# Minibinder substitutions against a Pooideae FAR1 domain-containing protein

Target, a FAR1 domain-containing protein from Pooideae (possibly one domain of it): GWCAMKGMPQVGMFFESSEEAWLFWRAYGGRVGFDVRKRYNNVSKFDGKVTSCRFVCANEGHRKKGQREFIQKCFRAQTRTDCKARMSLTLDQESENLEITDVVLEHNHLLHLPQTRHLMASQRKISEFQAFEIEAADDSGIRPQAAYELATRQVGGPLNLGYTPRDHRNHLQSKRQRELAFGQAGSIL

Starting minibinder, 63 residues: MEFLNRLSDEQLDKYIRKYKQIRDLFRRQGDEELTRMATERIEEFYENLTPDKRKIHERVMNE

Predicted starting complex, target first:
Amino acid sequence: GWCAMKGMPQVGMFFESSEEAWLFWRAYGGRVGFDVRKRYNNVSKFDGKVTSCRFVCANEGHRKKGQREFIQKCFRAQTRTDCKARMSLTLDQESENLEITDVVLEHNHLLHLPQTRHLMASQRKISEFQAFEIEAADDSGIRPQAAYELATRQVGGPLNLGYTPRDHRNHLQSKRQRELAFGQAGSIL
Amino acid sequence: MEFLNRLSDEQLDKYIRKYKQIRDLFRRQGDEELTRMATERIEEFYENLTPDKRKIHERVMNE
Repeated sequence: GWCAMKGMPQVGMFFESSEEAWLFWRAYGGRVGFDVRKRYNNVSKFDGKVTSCRFVCANEGHRKKGQREFIQKCFRAQTRTDCKARMSLTLDQESENLEITDVVLEHNHLLHLPQTRHLMASQRKISEFQAFEIEAADDSGIRPQAAYELATRQVGGPLNLGYTPRDHRNHLQSKRQRELAFGQAGSIL
Repeated sequence: MEFLNRLSDEQLDKYIRKYKQIRDLFRRQGDEELTRMATERIEEFYENLTPDKRKIHERVMNE
């Protein structure tokens, strides 16, 4: 039905920015049960606008060639299965918004069941909304310690928050690494 | 909440605008619960500002 189709990526959907599109893809992945990753974006050198971008399943691609594995092997399972699930967008010149032009929603690996989706989020410890709050504070120049204290007061104490100051800092470190990969001035992600 | 009142007016404007952007995104997705959460957070920020800060940021709240 129409309600079941809300929040599903479709060719022809528009977003005002790649950040909006990323948040949409991330929310979709959380509902369906897969981790998400930014694959690339392209930025115009003339005005700094994002002209195209692609978001993928975290299992996209192959493990990198030439890296030596730890002698005892990595202790986690292989996650790169060449999954083709993705959402690609290009800048529509008429509207100046990013439009979804390519969507693949099929996966070649198991997804989290509805009963285990919270484990995926709880293993990261930070919910989708909490991630927005952490990043919004950071973007606004609020120091991480102050943002963490604010978050704890909003929920009645650190035990009610569900993540630690270390989790908060780790999230910001991940955000900064993603921003460096996309270019500092043009990063929307 | 004392940290909010120590922020510069520019920082506060930027912070509130980020929440409005998040709220609008969730609204477009039809996610009423997340839309409500973002809206409530914006209202909480406003309610925890001093009267002087509230006047300064009233424009952002109404955009």

The site is a largely helical patch of the target. It offers aromatic F129 and F132, nonpolar A136, A137, A146 and L150, acidic E133 and D139, polar S140 and Q154, and a loop holding G141 and I142. The binder meets it with its first three helices and a connecting loop.

All structures and binding changes here are computed predictions, unconfirmed by measurement. Each mutant is made from, and compared with, the best design so far, called the incumbent. Substitutions are always in the binder.

## K to V at position 18

Changing K to V at position 18 is predicted to make the starting design bind worse. In helix 2, K18 lies against target A136 and D139 and forms a salt bridge with D139. Valine keeps only the A136 contact, and binder F26 and A38 also leave target F129. The short, neutral side chain cannot pair with the acid, which probably explains the decline.

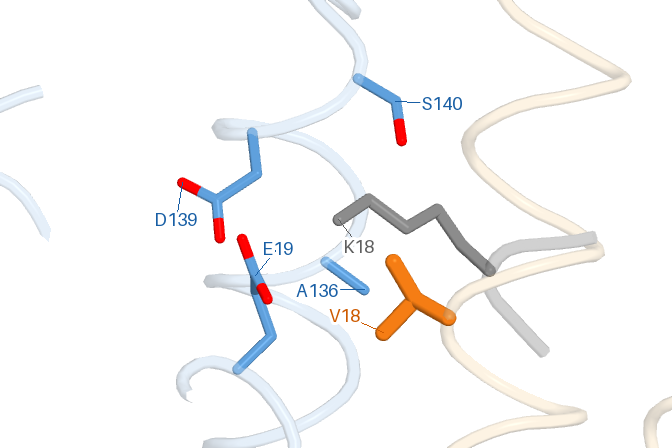
K to V at position 18 near target A136, D139 and S140, with the old side chain gray, the new one orange and target residues blue. Throughout, dashed lines are the polar contacts of just the one model drawn; the text goes by what most predictions agree on, which may be fewer bonds.

## F to W at position 3, L to V at position 7, R to Q at position 28

With F to W at position 3, L to V at position 7 and R to Q at position 28, the mutant is predicted to bind worse. In helix 1, F3 rests on target A146, whereas the larger W3 meets E149, L150 and R153. Loop position 7 touches target I142 either way, and position 28 has no lasting contact.

The pose moves: binder R6 gains a salt bridge with target E149, but binder L4 and Y15 lose packing against target L150 and S140, respectively. No single substitution can be blamed.

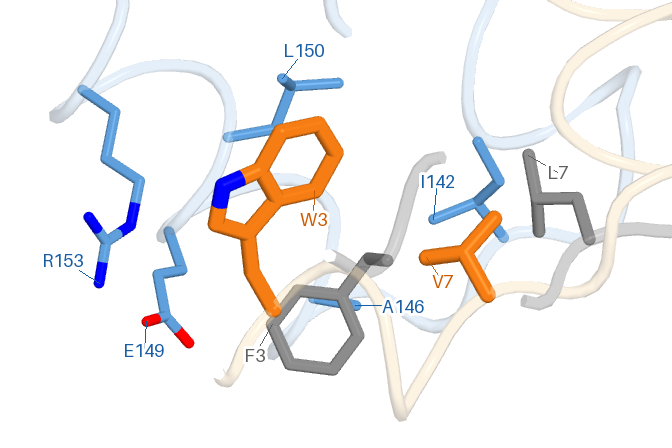
F to W at position 3 and L to V at position 7, with target I142, A146, E149, L150 and R153.

## Q to R at position 21

Q to R at position 21 gives a mutant expected to bind worse. Neither side chain at this helix 2 position holds a contact with the target. Binder M1 newly touches target Q154, but that does not explain the result.

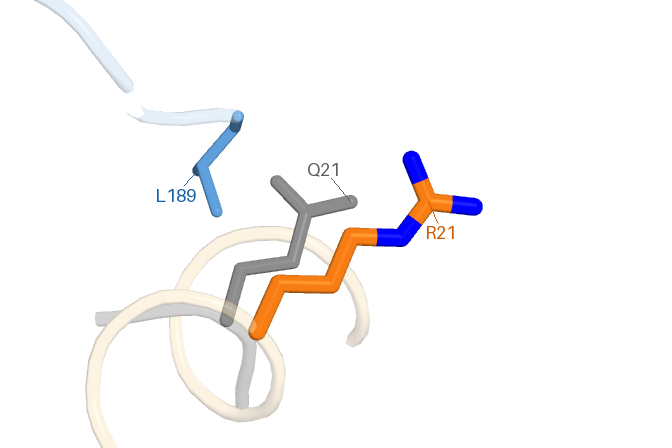
Q to R at position 21, with target L189.

## L to H at position 25

After L to H at position 25, the design is predicted to bind far worse. L25, in helix 2, has no persistent target contact, yet the mutant cannot be placed reliably on the target. Leucine may support the binder's own helix packing in a way a polar ring cannot.

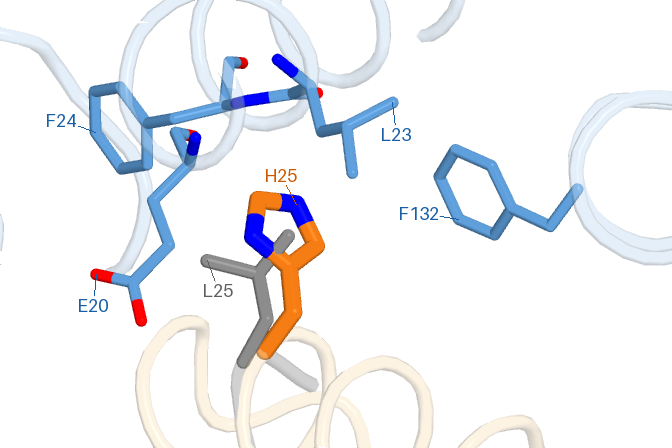
L to H at position 25, overlaid on the earlier pose, with target E20, L23, F24 and F132.

## R to Q at position 41

The mutant with R to Q at position 41 is predicted to bind much worse. From helix 3, R41 lies against target F129, forms a salt bridge with E133 and hydrogen-bonds to Q154. With glutamine, the binding pose is uncertain. Glutamine can still hydrogen-bond, so the missing charge and reach are the likely cause.

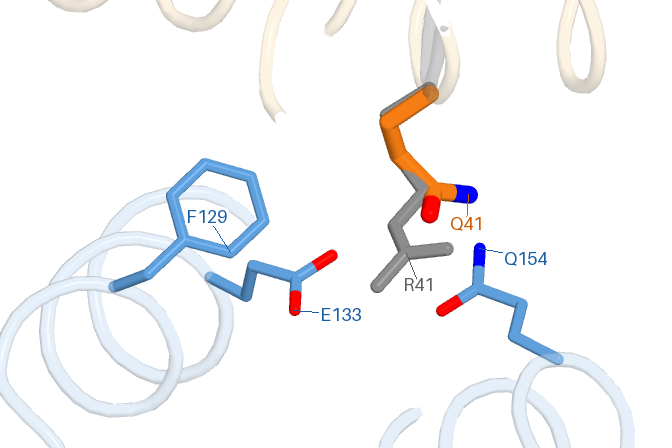
R to Q at position 41, overlaid on the earlier pose, with target F129, E133 and Q154.

## Y to F at position 15

Y to F at position 15 is also predicted to bind far worse. Y15, in helix 2, nestles among target A136, A137, S140, I142 and L150, with a backbone hydrogen bond to S140. The mutant has no dependable pose. Only the hydroxyl is removed, so it appears to matter, although these contacts do not show why.

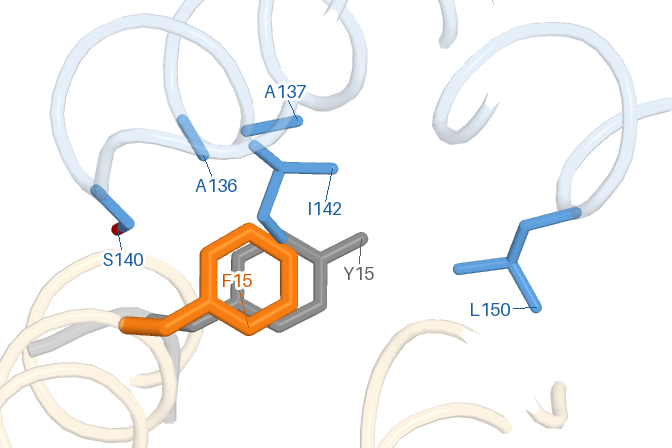
Y to F at position 15, overlaid on the earlier pose, with target A136, A137, S140, I142 and L150.

## K to R at position 20

With K to R at position 20, the design is predicted to bind better, and it becomes the incumbent. This helix 2 position keeps its positive charge and has no stable target contact before or after. The pose adjusts and binder L4 leaves target L150. The contacts do not account for the gain, which may be indirect.

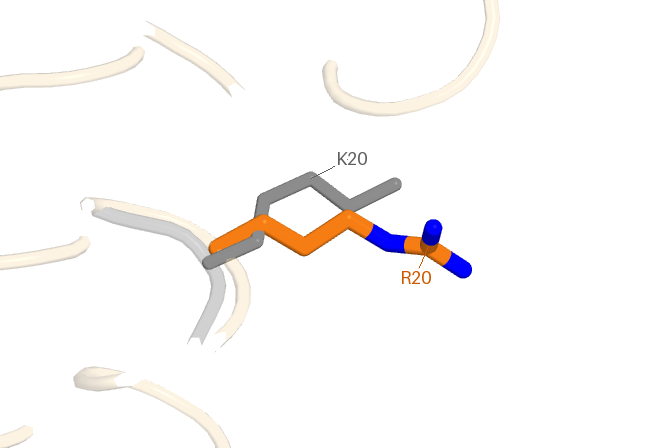
K to R at position 20, with the old binder overlaid on the new pose and no target residue near enough to draw.

## L to Y at position 25

Substituting L to Y at position 25 yields a mutant expected to bind far worse. As with histidine, no trustworthy pose emerges, though the leucine has no direct interface role to lose. Both replacements are rigid rings with polar atoms, which may fit poorly where leucine sits.

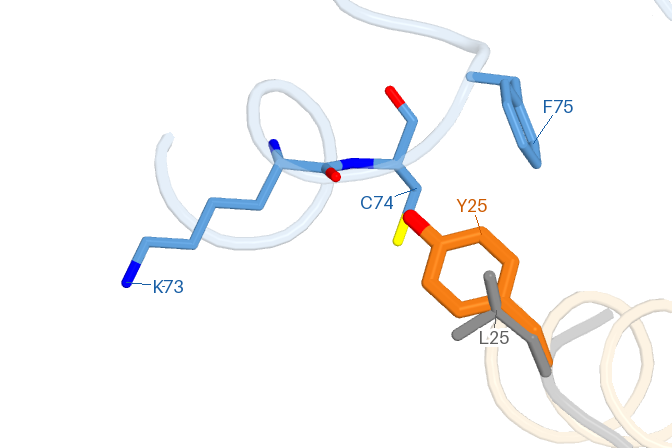
L to Y at position 25, overlaid on the earlier pose, with target K73, C74 and F75.

## F to N at position 3, K to H at position 18, E to Q at position 44

Together, F to N at position 3, K to H at position 18 and E to Q at position 44 are predicted to make the design bind much worse. In the incumbent, F3 covers target I142, A146 and L150, K18 pairs with D139, and E44 in helix 3 only grazes Q154. The mutant's placement is unreliable. Losing both a nonpolar ring and a dependable positive charge is a plausible cause, but the effects cannot be separated.

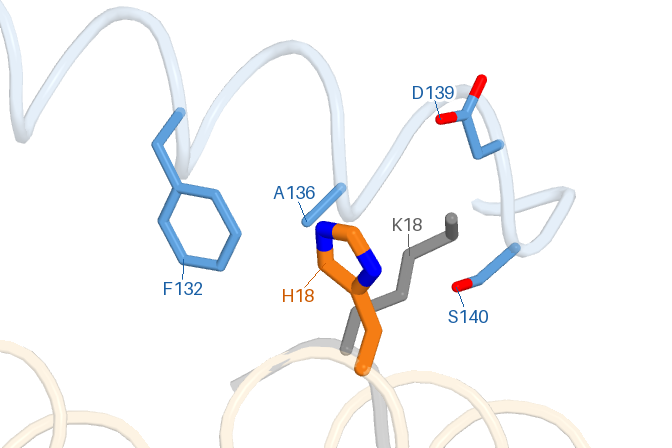
K to H at position 18, overlaid on the earlier pose, with target F132, A136, D139 and S140.

## Q to N at position 11, K to S at position 18, R to L at position 41

The mutant combining Q to N at position 11, K to S at position 18 and R to L at position 41 is predicted to bind far worse. Q11, in helix 2, hydrogen-bonds to the backbone of target G141, which the shorter asparagine may not reach. Serine and leucine cannot replace the salt bridges to target D139 and E133. No convincing pose remains, and any of these changes could contribute.

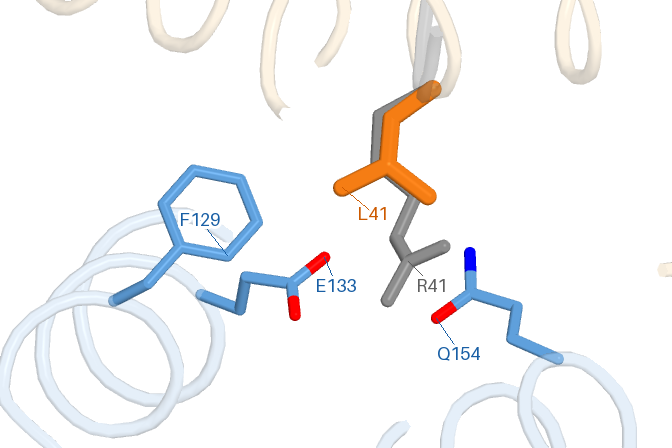
R to L at position 41, overlaid on the earlier pose, with target F129, E133 and Q154.

## R to M at position 41

R to M at position 41, on its own, is predicted to bind far worse. Methionine is long and could in principle lie against target F129, but it lacks arginine's polar tip for E133 and Q154, and the pose is again uncertain. Taken with glutamine, this suggests that neither neutral polarity nor nonpolar length is enough.

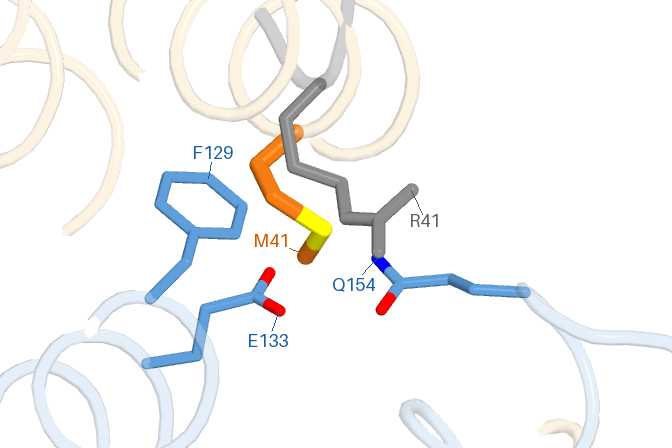
R to M at position 41, overlaid on the earlier pose, with target F129, E133 and Q154.

## K to A at position 14, Y to A at position 15, R to N at position 41

With K to A at position 14, Y to A at position 15 and R to N at position 41, the design is expected to bind much worse. In the incumbent's helix 2, K14 touches target S140 and hydrogen-bonds to the D139 backbone. The mutant removes that side chain, the Y15 ring and the charge facing target E133, and cannot be positioned with confidence. This fits the single substitutions at 15 and 41 but says little about K14 alone.

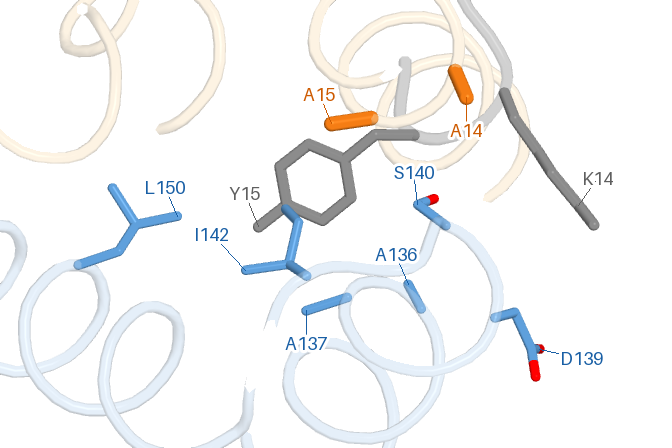
Y to A at position 15 and K to A at position 14, with target A136, A137, D139, S140, I142 and L150.

## F to Y at position 26

F to Y at position 26 produces a mutant predicted to bind better, which takes over as the incumbent. In helix 2, F26 only skims target F129, whereas Y26 sits against it. Closer contact between the aromatic side chains may explain the gain, since no hydrogen bond to the target appears.

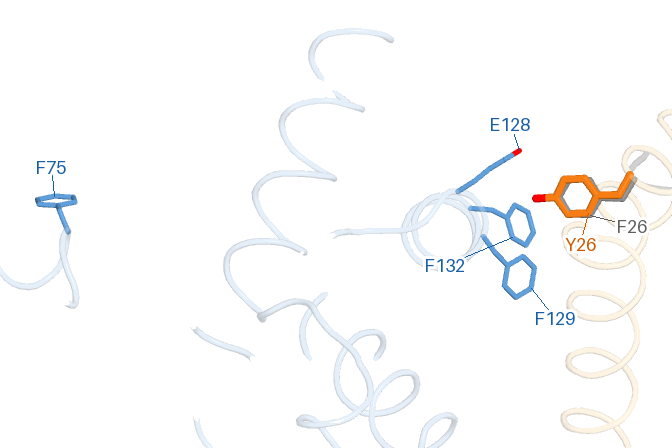
F to Y at position 26, with target F75, E128, F129 and F132.

## F to Y at position 45

After F to Y at position 45, the design is predicted to bind about as well as before, so the incumbent stays. F45, in helix 3, just brushes target Q154, while Y45 hydrogen-bonds to it and rests on L150. Binder Y15 meanwhile loses L150, so the gain and loss may cancel.

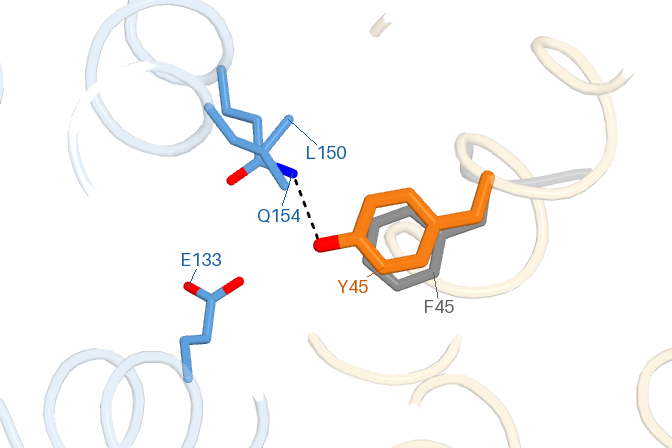
F to Y at position 45, with target E133, L150 and Q154.

## P to E at position 51

The mutant with P to E at position 51 is predicted to bind worse. Neither residue at this helix 4 position maintains a target contact, so the interface offers no explanation. Proline's rigidity may help set the binder's shape.

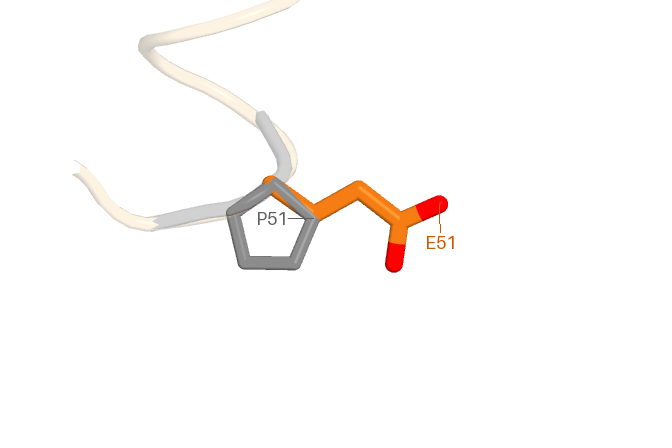
P to E at position 51, with the old binder overlaid on the new pose and no target residue near enough to draw.

## D to E at position 13, Q to R at position 21, I to G at position 22

Combining D to E at position 13, Q to R at position 21 and I to G at position 22 gives a design predicted to bind better, and it becomes the incumbent. All sit in helix 2. Positions 13 and 21 have no lasting target contact in either form. I22 lies on target F132, which glycine hardly reaches.

Binder L34 now meets target E128 and F129, while binder D31 comes near the like-charged E128. Binder K14 loses its hydrogen bond to target D139, Y15 leaves L150, and Y26 leaves F129. Removing bulk at 22 may let the helices settle differently, but no substitution can be credited alone. Q to R at position 21 was unfavorable by itself in the starting design, so context seems to matter.

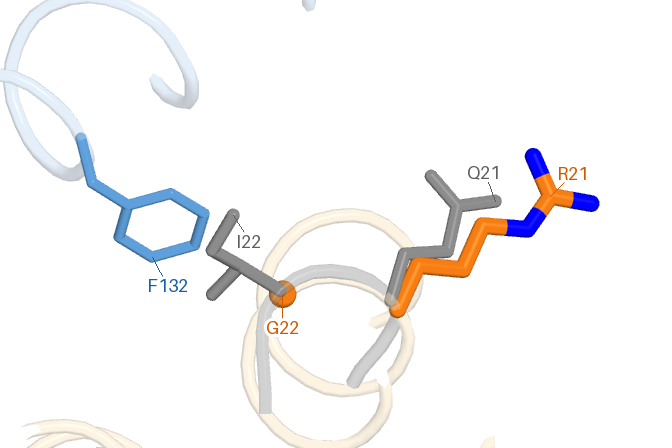
I to G at position 22 and Q to R at position 21, with the old binder overlaid on the new pose and target F132 drawn.

## The resulting design

The best design overall carries E13, R20, R21, G22 and Y26. It is predicted to bind far better than the start, with a confidently modelled interface.

Its sequence: MEFLNRLSDEQLEKYIRKYRRGRDLYRRQGDEELTRMATERIEEFYENLTPDKRKIHERVMNE

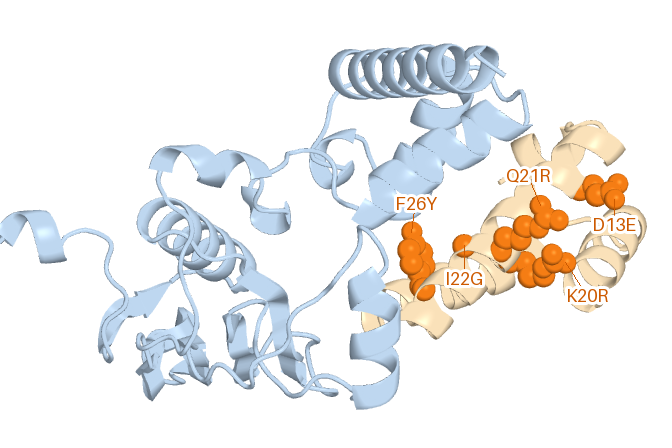
The whole final complex, with the target pale blue, the binder pale orange and side chains that differ from the start as orange spheres.

## What this target wants

The predictions favor long, positive side chains facing the target's acids: binder R41 for E133 and K18 for D139. They also favor tyrosine at binder position 15, lying across target A136, A137, S140 and I142.

Around these, the modelled interface uses nonpolar F3 and L7 on target I142, and L34 and M37 on target F129. Binder Q11 hydrogen-bonds to the target's G141 backbone, and Y19 to E133. These roles rest on contacts rather than single substitutions. R20 and Y26 each help individually, while G22 is supported only together with E13 and R21.

The predictions argue against neutral residues at binder positions 18 and 41, phenylalanine at 15, polar rings at 25 and glutamate in place of P51. An added hydrogen bond need not improve predicted binding, and residues without direct target contacts can still change it.